# Fitting a nanobody to the helical surface of UPF0122 protein M1R53_03190

This site asks a binder to handle greasy and charged groups side by side. On the target, UPF0122 protein M1R53_03190 from Eubacteriales, aromatic and aliphatic side chains lie among acids, bases and hydroxyls, on helices and the loops between them. Covering a nonpolar patch releases water, but covering a polar group carries a cost unless the binder gives it a new partner. All structures and binding effects described here are computed estimates, and only experiment could confirm them.

Target sequence: MKVLDDYIYIGRLLDFYGSLLTESESKSVDYYYNEDYSLTEIAELLSISRQAVSLNIKRAIDKLKSFEDALKLIEKFEKKKEDKEKLEIIFKGLSSCDDIDEIKGRIKEAEEIIKEM

Starting nanobody sequence: EVQLVESGGGLVRAGGSLRLSCAASLRDPDDVVAAMGWFRQDPGKEREFVAAIRWLTGSTSYPDSVKGRFTISKDNARNAVYLQMNNLKPEDTAVYYCAVDTDPPPSRLKFDYWGQGTQVTVSS

This is the structural model for those sequences.
Amino acid sequence: MKVLDDYIYIGRLLDFYGSLLTESESKSVDYYYNEDYSLTEIAELLSISRQAVSLNIKRAIDKLKSFEDALKLIEKFEKKKEDKEKLEIIFKGLSSCDDIDEIKGRIKEAEEIIKEM
Amino acid sequence: EVQLVESGGGLVRAGGSLRLSCAASLRDPDDVVAAMGWFRQDPGKEREFVAAIRWLTGSTSYPDSVKGRFTISKDNARNAVYLQMNNLKPEDTAVYYCAVDTDPPPSRLKFDYWGQGTQVTVSS
Repeated sequence: MKVLDDYIYIGRLLDFYGSLLTESESKSVDYYYNEDYSLTEIAELLSISRQAVSLNIKRAIDKLKSFEDALKLIEKFEKKKEDKEKLEIIFKGLSSCDDIDEIKGRIKEAEEIIKEM
Repeated sequence: EVQLVESGGGLVRAGGSLRLSCAASLRDPDDVVAAMGWFRQDPGKEREFVAAIRWLTGSTSYPDSVKGRFTISKDNARNAVYLQMNNLKPEDTAVYYCAVDTDPPPSRLKFDYWGQGTQVTVSS
């Protein structure tokens, strides 16, 4: 059974906040989520128990989540990306629109998005 | 080796609720719980996935057939998982099995150990 949601979510936390972790804090979580190693493989690689690997990963995840809870960088990035995509669709539609009332409506829509950026 | 003890099954009327419980006993001190889940099986049919929870993140998964009605939760200290089943329908009647995965890579689950099952019967 394939389950990819954790893989993507933790990877994004590592992309935004991984540099705030020390190497010792991050190495197990990096192997697990960036390299897709099993707990056994990481334990063998680092010469520690599977329980220690699991604990280190849990602690790293909790710390990464606390950074996003405080800083909201992922949330802000996704909002800006969404807003940019909306604006691109609006402007692309304007290049082919010849109805002045529709043009005015689309411009107002774009202004509202920019106002809240 | 991992032993799984399920409880909470029984007979309930359609629209009712049940809560299943399952605790994992780890005999090897180096074993960990990486995920737990619930499956169900009607006689003569293949086993159907019902719910899973990842231990490290708390991330949950459900098929559409139970989404919104069933909720999986965990207790880290007890290595236990629970399945709250609400708004039960006769088609939910099955033997429910608890399962644990001790060593998956994060991209997949394979569930290594299984319980004996607990009967859930939903009458109209």

Positions are numbered sequentially along each chain, not by an antibody scheme. Each variant is made from the working design, the best so far, and compared with it.

## D to E at position 30 and T to I at position 57

The binder's D30, in CDR1, rests against target S49 and R50, holding the arginine through hydrogen bonds and a salt bridge. T57, in CDR2, hydrogen-bonds to target D6 and touches I10.

The pair is computed to be about neutral, and the starting sequence remains the working design. E30 only grazes the target, while I57 lies against target D6, Y9, I10 and I61 and makes a backbone hydrogen bond to K65. Added nonpolar contact may offset the lost polar bonds, though the two effects cannot be separated.

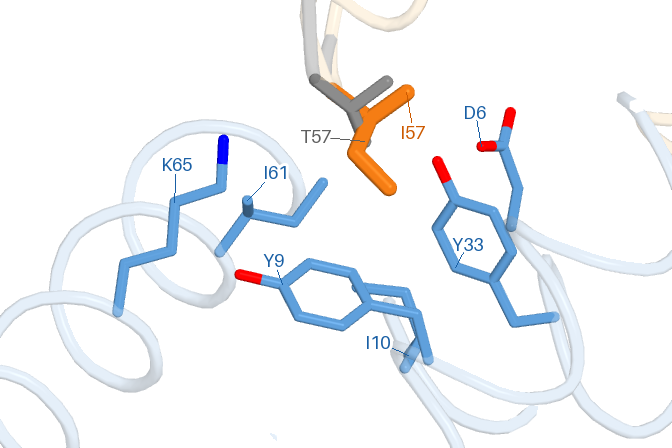
T to I at binder position 57, with the old side chain in gray, the new one in orange, and target D6, Y9, I10, Y33, I61 and K65 in blue. Only one of the repeated predictions is pictured each time, with dashes for its possible hydrogen bonds; the description keeps to bonds found in a majority of the models.

## D to L at position 30

Here leucine alone replaces the aspartate that pairs with target R50.

This substitution is computed to be unfavorable and is dropped. The model finds no reliable placement for the binder. Leucine resembles aspartate in shape but has no charge, so the lost pairing with arginine is a plausible cause.

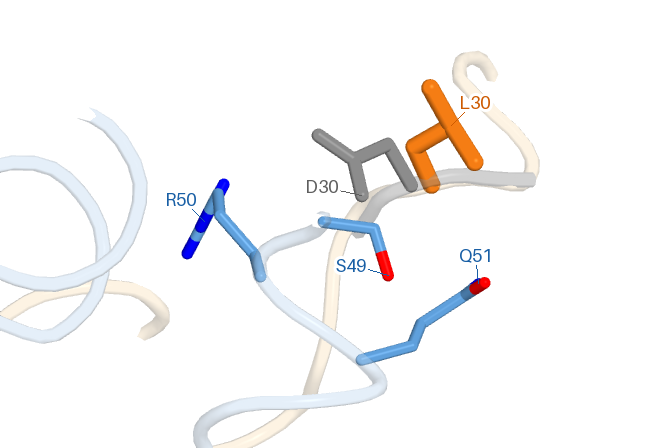
D to L at binder position 30, beside target S49, R50 and Q51.

## L to Q at position 56

The binder's L56, in CDR2, sits against target Y32, I57 and K58.

Glutamine is computed to be unfavorable, so leucine stays. The complex has no dependable geometry to inspect, but a flexible polar amide probably makes a poor neighbor for an aromatic ring and an isoleucine.

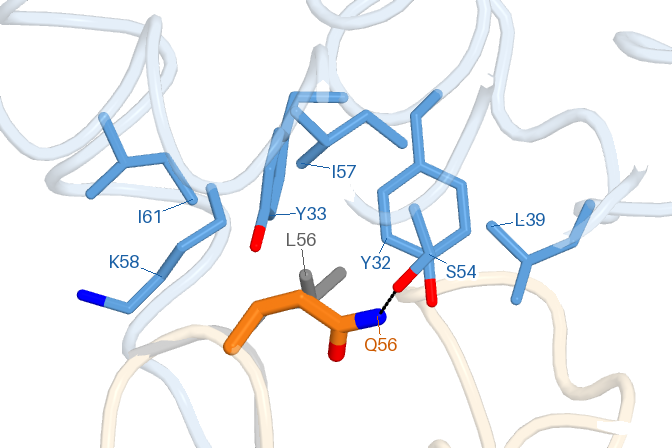
L to Q at binder position 56, among target residues including Y32, I57 and K58.

## D to S at position 31 and L to I at position 109

The binder's D31 forms another salt bridge with target R50. L109, in CDR3, covers target M1 and V3 and shares a backbone hydrogen bond with M1.

Together these substitutions are computed to be unfavorable, and neither is kept. S31 merely brushes target R50 and Q51, and I109 is just as loose against M1 and V3. The missing charge, the branch nearer the backbone, or both could be responsible.

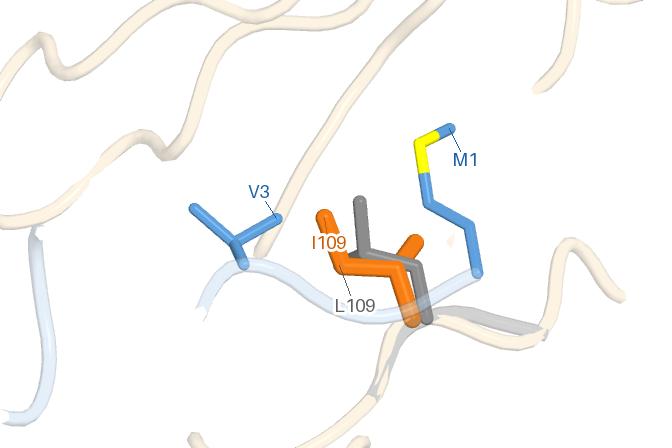
L to I at binder position 109, next to target M1 and V3.

## L to Y at position 56

Tyrosine replaces the CDR2 leucine that contacts target Y32, I57 and K58.

The change is computed to be strongly favorable, and this variant becomes the working design. Y56 retains those neighbors, reaches target I61 and S54, and hydrogen-bonds to S54. Elsewhere, binder V32 meets target S54 and the backbone of binder T102 bonds to R50, while binder R54 loses its salt bridge to D6. Tyrosine seems to suit the mixed surface, with a ring for the nonpolar part and a hydroxyl for the serine.

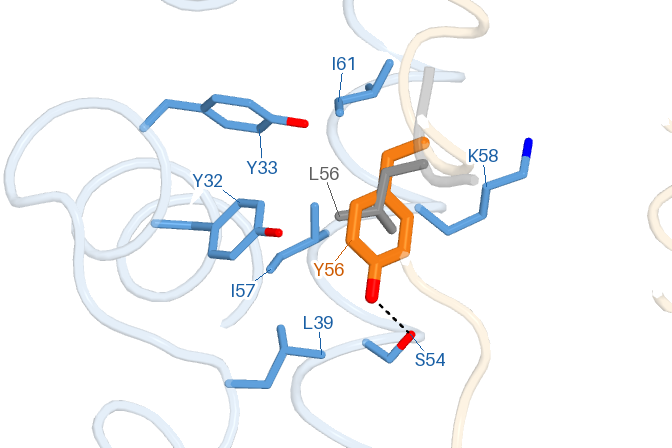
L to Y at binder position 56, with target neighbors including Y32, S54, I57, K58 and I61.

## D to L at position 30 and Y to F at position 56

In the working design, D30 makes a backbone hydrogen bond to target R50. Y56 spans target Y32, I57, K58 and I61 and bonds to S54.

This combination is computed to be unfavorable and is set aside. L30 leans on target Q51. F56 touches Y32, L39, S54 and I57, but loses K58, I61 and the hydrogen bond. The hydroxyl may help position the ring, although leucine at position 30 was unfavorable alone and could account for the result.

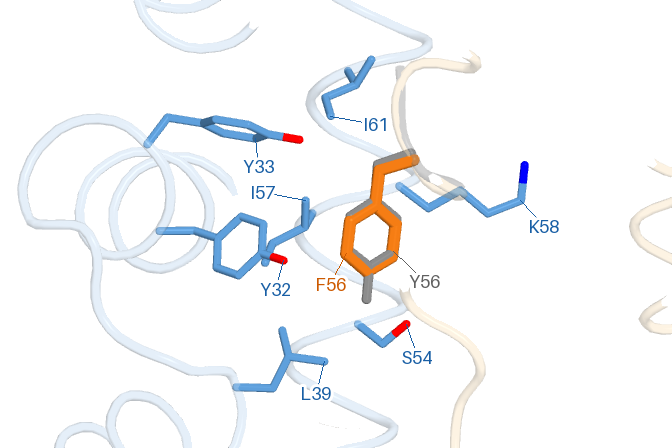
Y to F at binder position 56, near target residues including Y32, L39, S54 and I57.

## Y to L at position 56 and P to S at position 105

This variant restores leucine where tyrosine bonds to target S54. It also replaces P105, a CDR3 residue resting on target D36.

The computed effect is strongly unfavorable, so the working design stands. S105 gains a hydrogen bond to D36, but L56 no longer reaches target S54 or I61. Given the earlier comparison at position 56, losing tyrosine probably explains much of the decline.

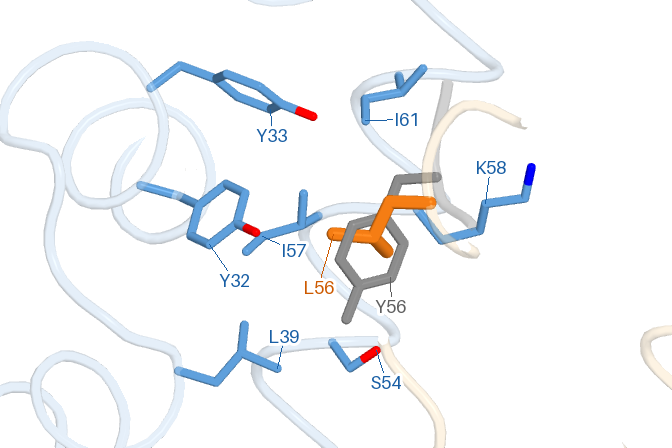
Y to L at binder position 56, with target residues including Y32, S54, I57, K58 and I61.

## A to D at position 34 and P to T at position 105

The binder's A34, in CDR1, makes only glancing contact with target Y32 and L39, while P105 lies against target D36.

The two are computed to be strongly unfavorable and are discarded. No trustworthy binding arrangement emerges. A charge beside nonpolar groups could be costly, as could a loop freed from proline's constraint, but this variant cannot distinguish them.

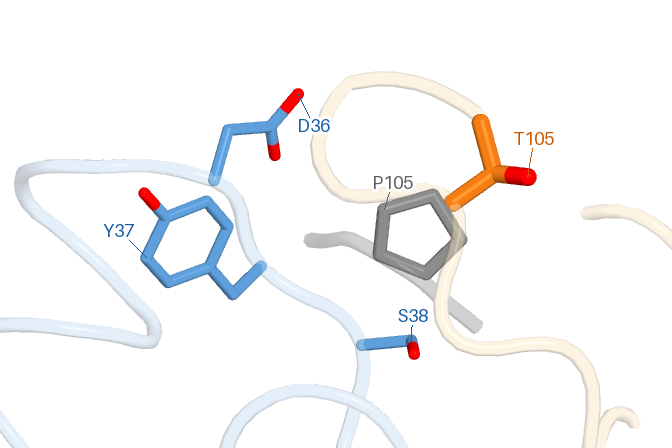
P to T at binder position 105, laid onto the earlier design's pose beside target D36, Y37 and S38.

## R to L at position 54 and T to D at position 102

The binder's R54, in CDR2, now scarcely reaches target D6. T102, in CDR3, bonds to target R50 through its backbone.

Binding is computed to be essentially unchanged, and the pair is not adopted. L54 settles against target V3 and D6, and D102 adds a salt bridge to R50. Binder D31 loses its own bridge to that arginine, which suggests that one charge partner is simply traded for another.

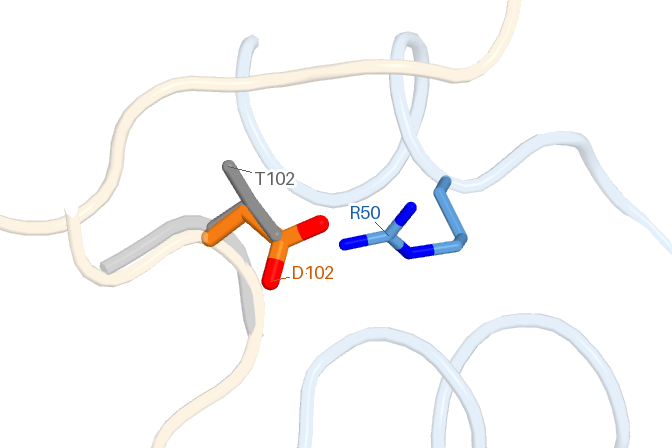
T to D at binder position 102, beside target R50.

## Y to T at position 56

Threonine takes the place of the tyrosine that covers target Y32, I57 and I61 and bonds to S54.

On its own, this is computed to be strongly unfavorable, and tyrosine is retained. The binder's placement becomes uncertain. Threonine also has a hydroxyl, but is presumably too short to deliver it or to cover the nonpolar patch.

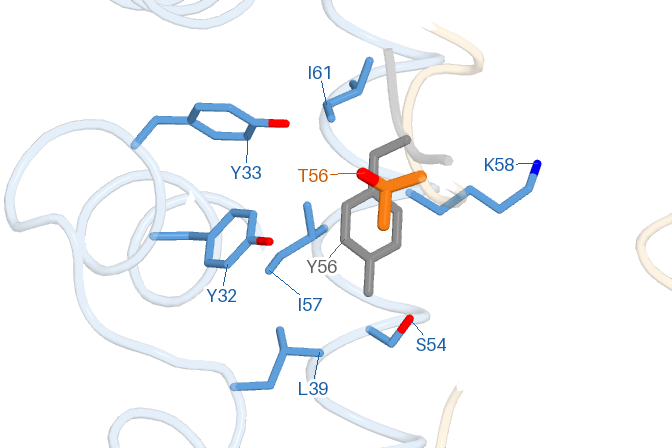
Y to T at binder position 56, among target residues including Y32, S54, I57 and I61.

## V to S at position 32 and S to K at position 61

The binder's V32, in CDR1, fits against target Q51 and S54. S61, in CDR2, has no consistent contact with the target.

These substitutions are computed to be strongly unfavorable and go no further. The model cannot settle on a complex. Losing valine's packing may matter, or the new lysine may be repelled by target K2, but neither change is tested alone.

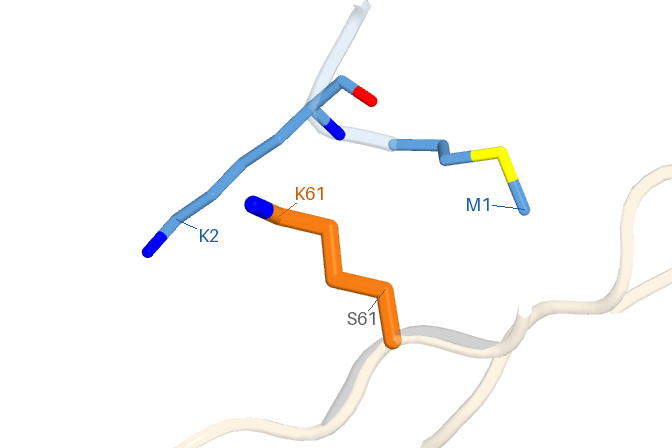
S to K at binder position 61, laid onto the earlier design's pose near target M1 and K2.

## A to T at position 34

Threonine replaces the small binder alanine that lightly touches target Y32 and L39.

Even this modest enlargement is computed to be strongly unfavorable, so alanine stays. With no reliable pose, the cause is uncertain. Light contact need not mean spare room, and a branched side chain may crowd the target or the binder's own loops.

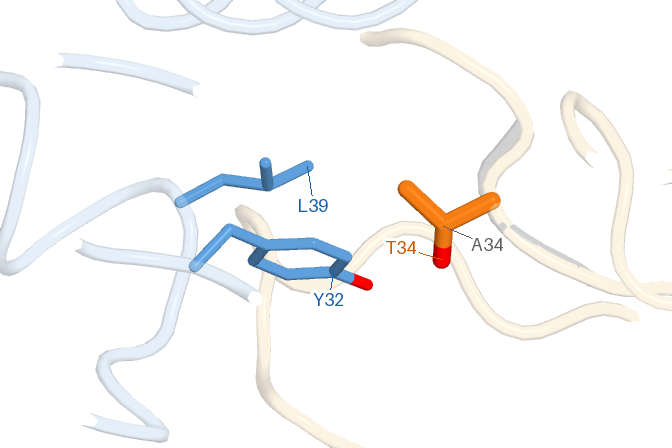
A to T at binder position 34, laid onto the earlier design's pose with target Y32 and L39.

## A to N at position 34

The same alanine, at the edge of target Y32 and L39, becomes asparagine.

A strongly unfavorable effect is computed, again without a credible pose, and the variant is dropped. Aspartate, threonine and asparagine are all larger and more polar than alanine, so either size or polarity could explain the pattern.

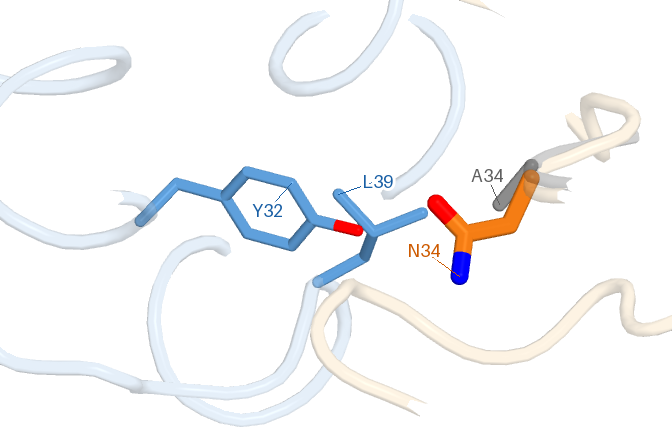
A to N at binder position 34, laid onto the earlier design's pose with target Y32 and L39.

## V to A at position 32 and Y to W at position 56

Binder V32 contacts target Q51 and S54, and Y56 bonds to that same serine while covering the nonpolar patch nearby.

The pair is computed to be strongly unfavorable, leaving the working design in place. W56 keeps tyrosine's neighbors and adds target L39, but makes no hydrogen bond to S54. A32 hardly reaches L39 and S54. Wider contact apparently fails to make up for the lost bond, the smaller residue at position 32, or both.

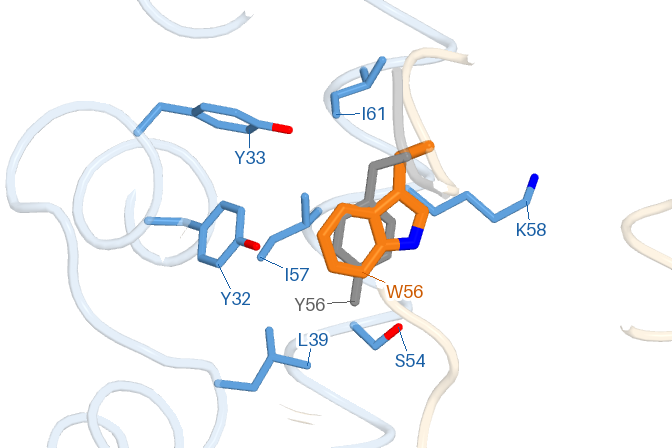
Y to W at binder position 56, with target Y32, Y33, L39, S54, I57, K58 and I61.

## T to L at position 57 and P to S at position 104

The binder's T57 touches target D6 and I10, hydrogen-bonds to D6, and bonds to K65 through its backbone. The backbone of P104, in CDR3, bonds to target Y32.

This variant is computed to be favorable and becomes the working design. L57 gives up threonine's hydrogen bonds but nestles among target D6, Y9, I10, Y33 and I61. S104 preserves the bond to Y32, and binder D103 gains one to target S38, while binder P106 and S107 lose some contact with D36. Fuller nonpolar packing is a plausible reason, as is a readjusted CDR3, and neither substitution can take the credit alone.

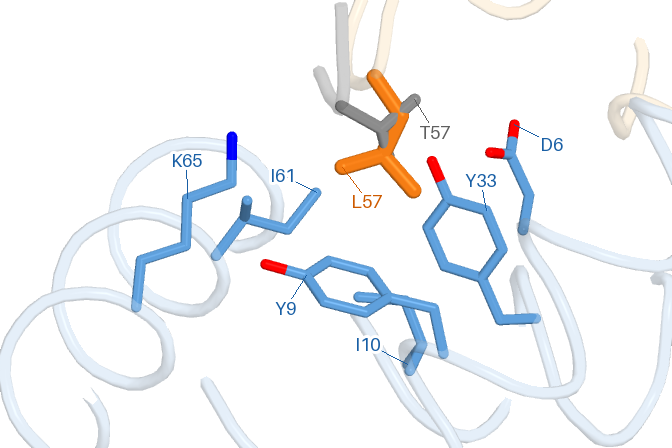
T to L at binder position 57, among target D6, Y9, I10, Y33, I61 and K65.

## The final design

The best design overall carries L to Y at position 56, T to L at position 57 and P to S at position 104. It is computed to be far more favorable than the start, and its interface is predicted with confidence.

Final nanobody sequence: EVQLVESGGGLVRAGGSLRLSCAASLRDPDDVVAAMGWFRQDPGKEREFVAAIRWYLGSTSYPDSVKGRFTISKDNARNAVYLQMNNLKPEDTAVYYCAVDTDSPPSRLKFDYWGQGTQVTVSS

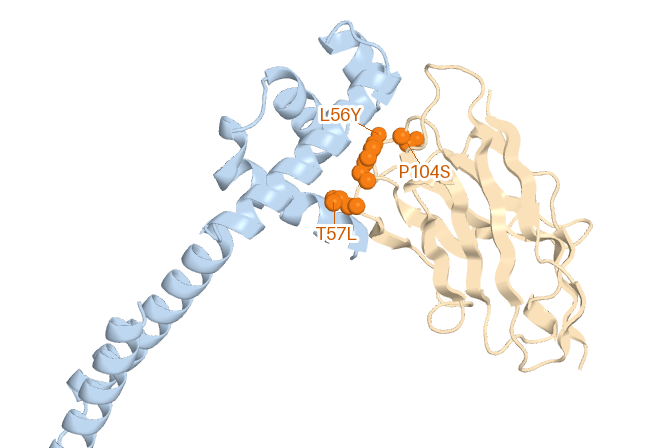
The final complex, with the target in pale blue, the binder in pale orange, and side chains that differ from the start as orange spheres.

## What this target wants from a binder

The predictions most clearly favor tyrosine at binder position 56, where it covers target Y32, I57 and I61 and hydrogen-bonds to S54. Beside it, they favor leucine at position 57, against target Y9, I10, Y33 and I61, though only in the tested pairing with serine at position 104.

Polar contacts surround this core in the model. Binder D30, D31 and D103 engage target R50, and D103 also bonds to S38, L39 and T40. Binder S59 bonds to target D6, while S107 and R108 hold D36. The prolines at binder positions 105 and 106 supply packing, the first against the target's D36 to S38 loop and the second against Y7, Y32 and Y33.

The predictions argue against leucine at binder position 30, glutamine or threonine at position 56, and larger polar residues in place of A34. On evidence from paired substitutions only, they also favor keeping V32 and P105. An extra salt bridge or a broader ring does not guarantee better predicted binding, so each new contact should be weighed against those lost with it.